Client: The target is a Ycf48/Hcf136-like domain-containing protein from Bacteroidota, named after a photosystem II assembly factor: MPPLIRRPKELLRISPKDATLIEYSLNDGRTWNRRYKSNNTVGQFMDLMDNGEIILATASKGMFISRNEGRTWNRR

The binder is a nanobody, numbered sequentially along its chain: DVQLVESGGGLVQPGGSLRLSCAASGDTSGIYLEGWYRQAPGKQRELVATIFPFNFTVYADSVKGRFTISRDNAKNTVYLQMNSLRPEDTAVYYCNAKRRLSRTWTDEYWGQGTLVTVSS

In silico complex, binder last:
Amino acid sequence: MPPLIRRPKELLRISPKDATLIEYSLNDGRTWNRRYKSNNTVGQFMDLMDNGEIILATASKGMFISRNEGRTWNRR
Amino acid sequence: DVQLVESGGGLVQPGGSLRLSCAASGDTSGIYLEGWYRQAPGKQRELVATIFPFNFTVYADSVKGRFTISRDNAKNTVYLQMNSLRPEDTAVYYCNAKRRLSRTWTDEYWGQGTLVTVSS
């Protein structure tokens, strides 16, 4: 299974078909929508972990933080 | 099954210090002690501190510079050192953990809490 985190109103995951794609679900994983497609700065996502306020991602080009539910990412 | 037990709470005067501990026992396979939360009477539970992998720590603004989170993986224990305590730090403090097996996130766990009272 790809890395997945559960948040109050949604699920977030690294797409099982595309490690550059972050997806979200509003229906407990029945359907998934695109949230973020990485570029050469981030590379391929490898893992996600969150504390309810920020999300830490490990990716092929380093560690990145999102403060807005995975919509944008900044290098740690 | 896994159990999280907080300890170290108590009554302390303003300006004092306490060190909280949270130990995981039982089936600790895949358990990651993530951090500390607190809940004051009549308020929602709030994040206090998180310790992410590679010792990346994050603190609530209200405790930054006064509290320090640390972890001892060999003892399956996470700590919260609380210095310069203020009356507004009075709350029940909870630690939490998540279980991760083979890249699958399964469950989140909470302790029963330890009461910290900061009062003259």

Where do they meet?

Consultant: Mainly on target strands carrying hydrophobic M49, I54 and L56 and acidic D47 and D50, plus the N51 loop and the N-terminal tail. The binder's CDR2 covers the hydrophobic patch, while CDR3 reaches the acids and the tail. Every structure and binding outcome here is computed, with nothing measured.

Client: The best design so far is our reference at each step. Binder E108, in CDR3, has no steady target contact. How would binding shift with E108P?

Consultant: It is predicted to strengthen, so E108P stays. Proline makes no steady contact either, but binder T104 gains a hydrogen bond to the target's L4 backbone. Proline restricts the backbone and may steady the loop.

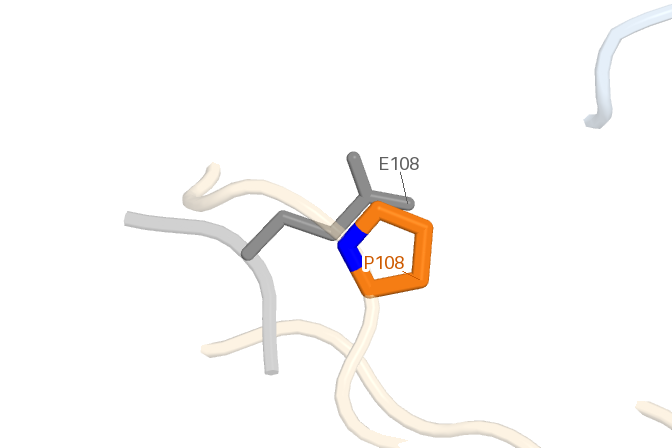
E108P, with no target residue close enough to draw; close-ups show old side chains gray, new ones orange and target residues blue. These views use one predicted model apiece and draw its polar contacts as dashes; the text follows the consensus of the predictions, so the two can differ.

Client: R100, in CDR3, forms a salt bridge with target D47. Does R100K weaken or strengthen the association?

Consultant: Weakens it, in the prediction. Lysine keeps the bridge, but binder R103 and T104 lose contacts with target M1 and L4. Arginine's broader hydrogen-bonding group may position the loop better.

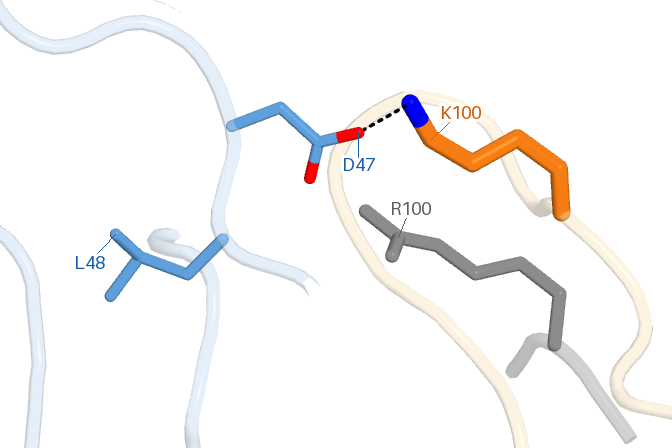
R100K beside target D47 and L48.

Client: What's the outcome of Y32D, F52H, R100K and D107Y together? In the binder, Y32 rests on target M49, F52 on M49, D50, N51, I54 and L56, R100 pairs with D47, and D107 only grazes R6.

Consultant: A large predicted reduction, with no reliable binding pose. Making hydrophobic contacts more polar could be costly, and R100K already hurts alone, but the blame cannot be apportioned.

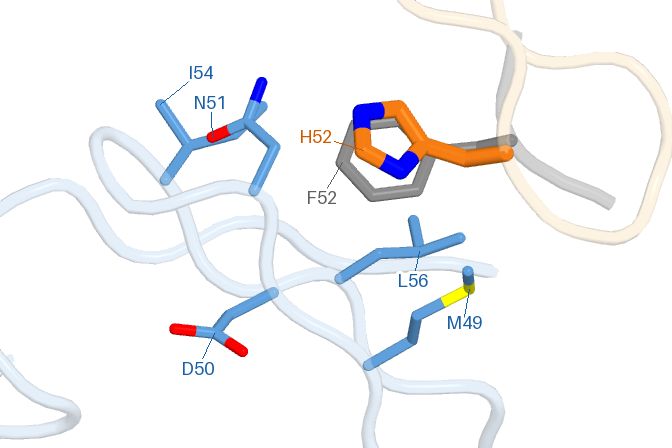
F52H, laid onto the earlier design's pose, with target M49, D50, N51, I54 and L56.

Client: How would binding shift with just F52Y, at that same CDR2 contact with the hydrophobic patch?

Consultant: It would likely weaken sharply, and the model cannot place the binder with confidence. Tyrosine adds only a hydroxyl, which suggests this spot has little room or tolerance for a polar group.

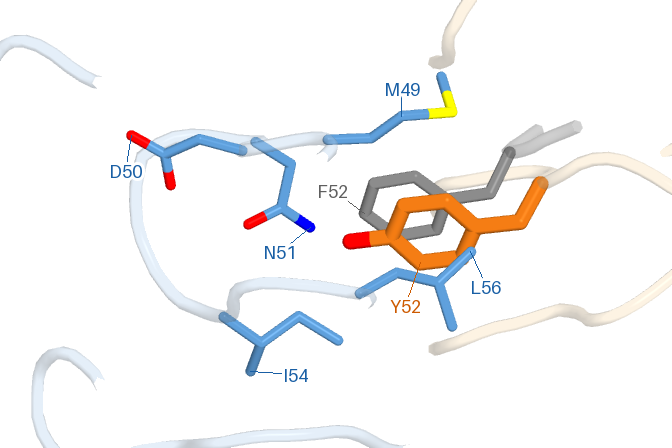
F52Y among target M49, D50, N51, I54 and L56.

Client: F56, in CDR2, lies against target L56, I65 and R76. Does F56V weaken or strengthen the association?

Consultant: Strengthens it, by prediction, and F56V joins the reference. Valine keeps target L56 and R76 and trades I65 for M63. Binder T57 gains a backbone hydrogen bond to R76, though T104 stops packing on target L4. A smaller side chain may let CDR2 settle closer.

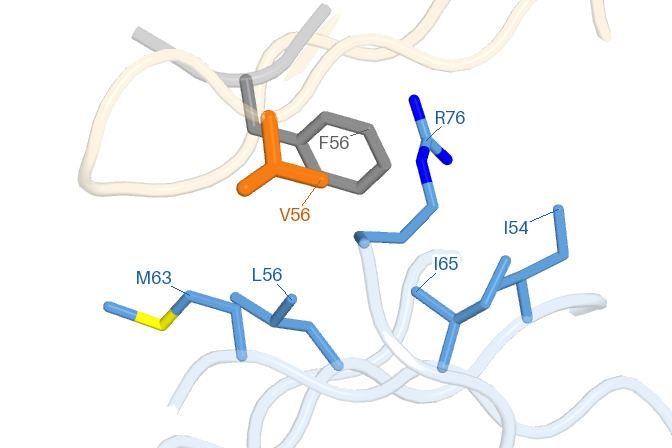
F56V with target I54, L56, M63, I65 and R76.

Client: What's the outcome of L101I, where the CDR3 leucine has no lasting target contact?

Consultant: A predicted reduction. Isoleucine stays off the target too, but binder R103 loses target M1 and P2, and T104 loses its hydrogen bond to L4. Branching next to the backbone may reshape the loop.

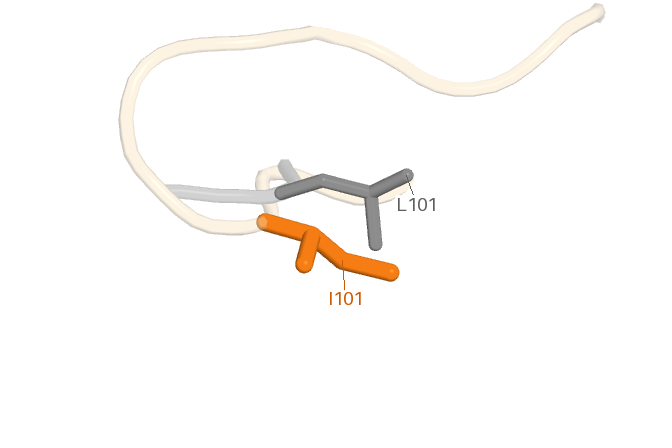
L101I, with no target residue close enough to draw.

Client: E34, in CDR1, touches target M49 and N51. How would binding shift with E34Q?

Consultant: It would probably not shift, so the reference stands. Glutamine has no steady contact, and binder L33 picks up target N51. Several contacts disappear, including the salt bridge from binder K98 to target D50, which therefore looks dispensable.

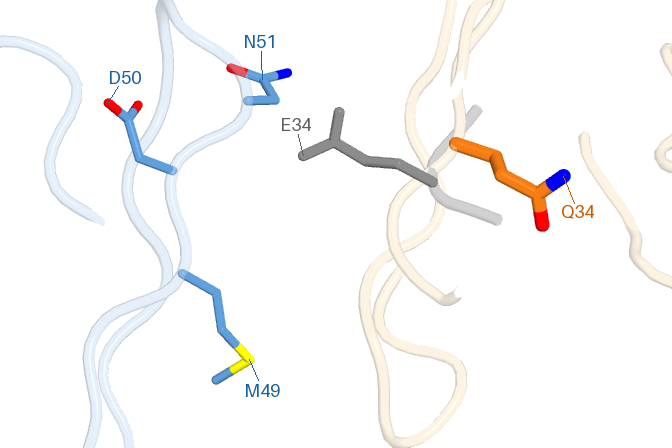
E34Q near target M49, D50 and N51.

Client: V58, in CDR2, sits against target I54. Does V58L weaken or strengthen the association?

Consultant: Weakens it greatly, in the model. Leucine still touches I54, so the contacts do not explain the drop. Its longer shape may fit poorly, or valine may better support the binder's strand.

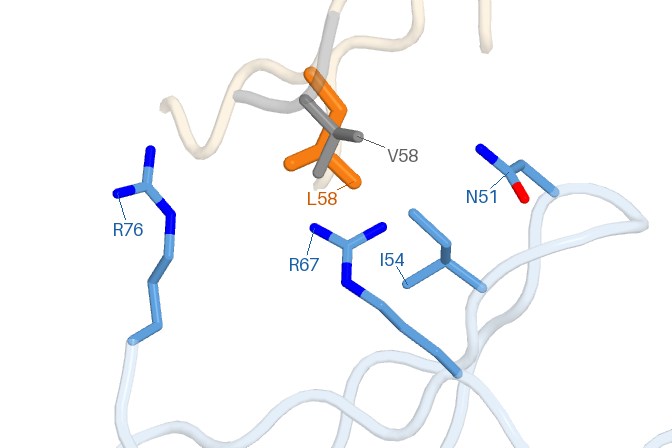
V58L with target N51, I54, R67 and R76.

Client: What's the outcome of combining L33I and E34W in CDR1 with K98R and L101I in CDR3? L33 and L101 have no steady contact, E34 touches target M49 and N51, and K98 binds target D50 by a salt bridge and a hydrogen bond to its backbone.

Consultant: A predicted improvement, and all four carry forward. I33 packs on target M49, D50 and N51, while R98 lies against N51 and hydrogen-bonds to its backbone. W34 and I101 make no steady contact. Binder Y37, T50 and F52 each give up a contact with target N51 or D50. The new packing may outweigh those losses, but no single change can be credited, and L101I was unfavorable alone.

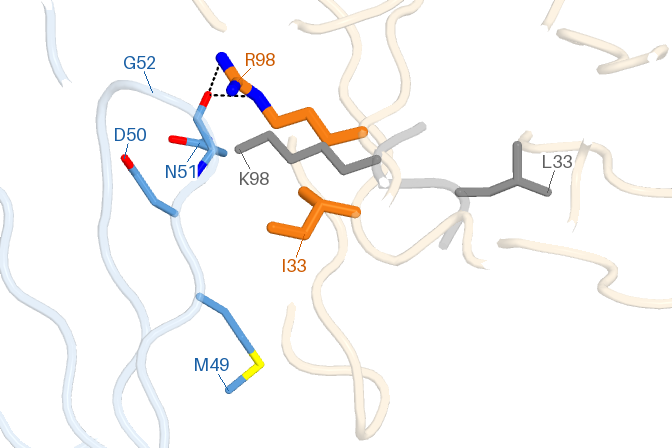
K98R and L33I beside target M49, D50, N51 and G52.

Client: D107, in CDR3, now has no steady contact. How would binding shift with D107E?

Consultant: It would probably strengthen, and D107E is kept. Glutamate also stays clear of the target. Binder Y37 regains its hydrogen bond to the target's N51 backbone, and R103 and T104 pack on target P3 and L4, while binder W105 leaves M49. The benefit seems indirect, perhaps through loop shape.

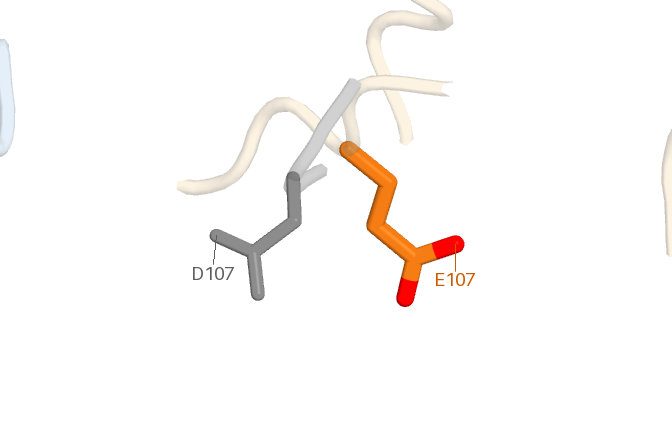
D107E, with no target residue close enough to draw.

Client: R103, in CDR3, packs on target P3 and hydrogen-bonds to the backbone of M1 and L4. Does R103N weaken or strengthen the association?

Consultant: It is predicted to do neither, so R103 remains. Asparagine loses the P3 packing but keeps the hydrogen bonds. The one to L4 runs backbone to backbone, which may be why the side chain matters little.

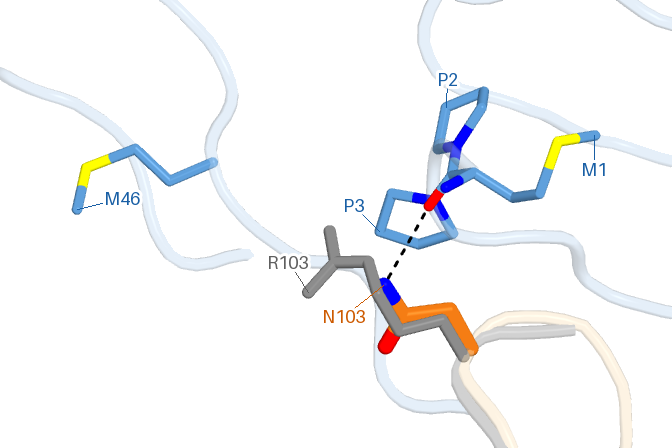
R103N with target M1, P2, P3 and M46.

Client: Binder P53, in CDR2, rests on target M49. What's the outcome of P53E?

Consultant: A reduction in predicted binding, although glutamate still touches M49. It may suffer from placing a charge against a hydrophobic residue, or from losing proline's hold on the turn.

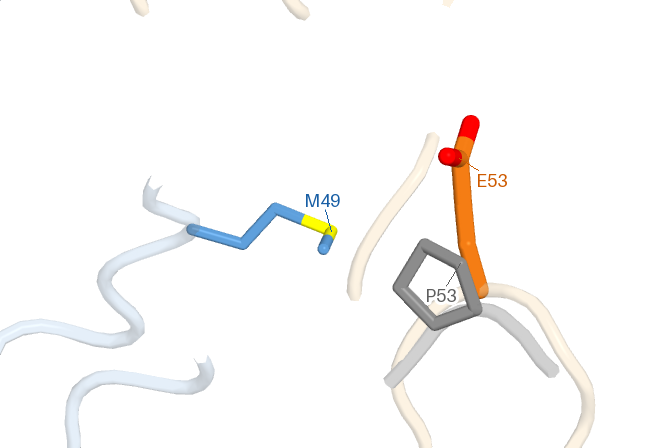
P53E against target M49.

Client: R100 now pairs with target D47 and hydrogen-bonds to the L48 backbone. How would binding shift with R100L?

Consultant: It would likely weaken a great deal. Leucine can make neither bond and packs on target P3 instead. Binder W105 gains target M49, but Y32, F54 and R103 lose contacts with target M49, T58 and M1, respectively. With lysine also falling short, this site seems to want both arginine's charge and its geometry.

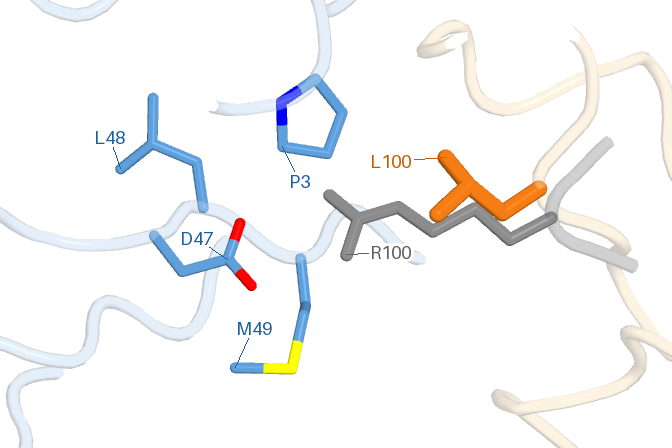
R100L with target P3, D47, L48 and M49.

Client: R98, in CDR3, lies along target N51 and hydrogen-bonds to its backbone. Does R98G weaken or strengthen the association?

Consultant: Weakens it, according to the prediction. Glycine has no side chain to reach the target, and its flexibility may also loosen the base of CDR3.

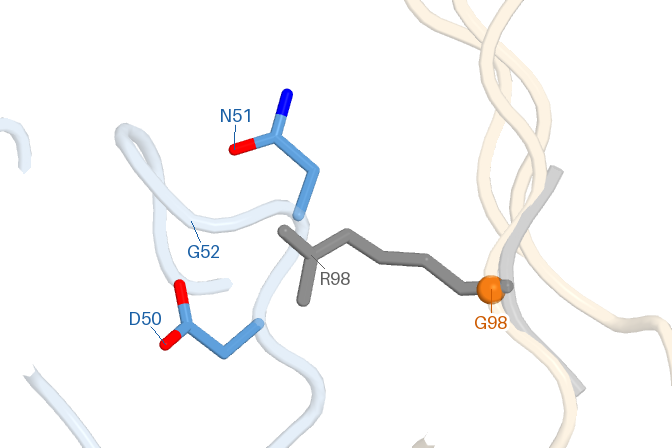
R98G near target D50, N51 and G52.

Client: T50, in CDR2, hydrogen-bonds to target N51. What's the outcome of T50V?

Consultant: No meaningful predicted shift, and T50 stays. The similarly shaped valine packs on N51, while binder Y37 moves its hydrogen bond from that residue's backbone to its side chain, possibly making up for the missing hydroxyl.

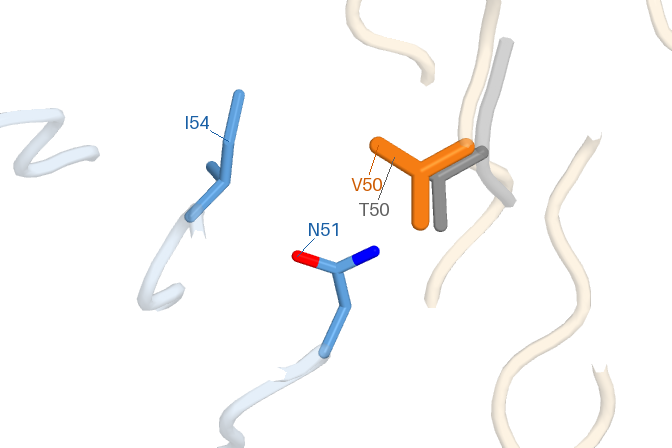
T50V with target N51 and I54.

Client: Binder F54, in CDR2, contacts target T58 and M63. How would binding shift with F54Y?

Consultant: It would probably not shift, so the reference is unchanged. Tyrosine keeps the same contacts. Its hydroxyl presumably finds room here, unlike at binder position 52.

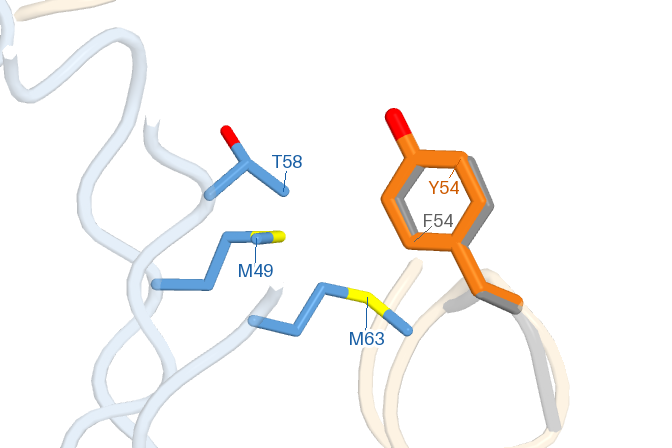
F54Y with target M49, T58 and M63.

Client: Binder V56 touches target L56, M63 and R76. Does V56I weaken or strengthen the association?

Consultant: Neither, in the model, and valine stays. Isoleucine meets the same residues, suggesting that either compact branched side chain fits.

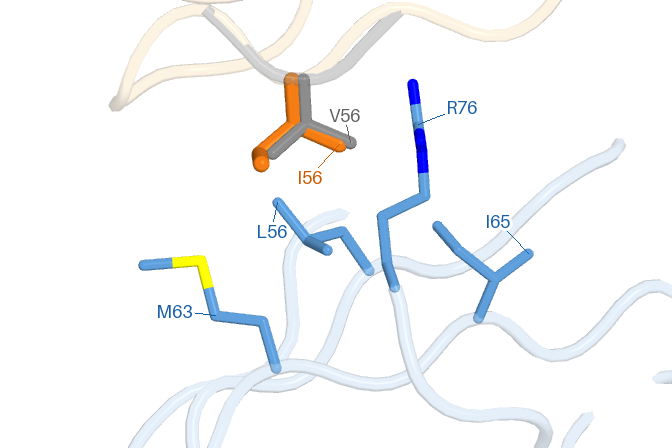
V56I with target L56, M63, I65 and R76.

Client: Which design is best overall?

Consultant: The one carrying L33I, E34W, F56V, K98R, L101I, D107E and E108P. It is predicted to bind far better than the start, with a confidently modelled interface: DVQLVESGGGLVQPGGSLRLSCAASGDTSGIYIWGWYRQAPGKQRELVATIFPFNVTVYADSVKGRFTISRDNAKNTVYLQMNSLRPEDTAVYYCNARRRISRTWTEPYWGQGTLVTVSS

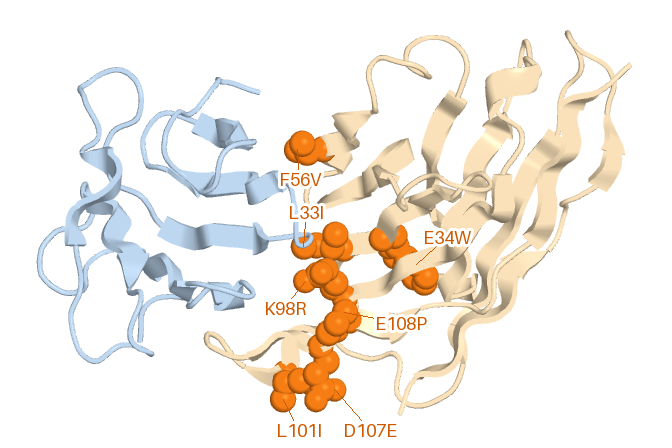
The final complex, with the target pale blue, the binder pale orange and side chains that differ from the start as orange spheres.

Client: What does this target want from a binder?

Consultant: The predictions favor closely fitted hydrophobic side chains over the target's M49, I54, L56 and M63. On the binder, that means phenylalanine at 52, proline at 53, phenylalanine or tyrosine at 54, valine or isoleucine at 56, and valine at 58.

They also favor arginine at binder 100 for target D47 and the L48 backbone. Target N51 is met by binder I33, Y37, R98 and either threonine or valine at 50. CDR3 holds the target's tail partly through backbone hydrogen bonds, accepting arginine or asparagine at 103, and benefits from E107 and P108, apparently indirectly.

The changes predicted to cost most individually are tyrosine at binder 52, leucine at 58 and leucine at 100. The predictions also argue against lysine at 100, glutamate at 53 and glycine at 98.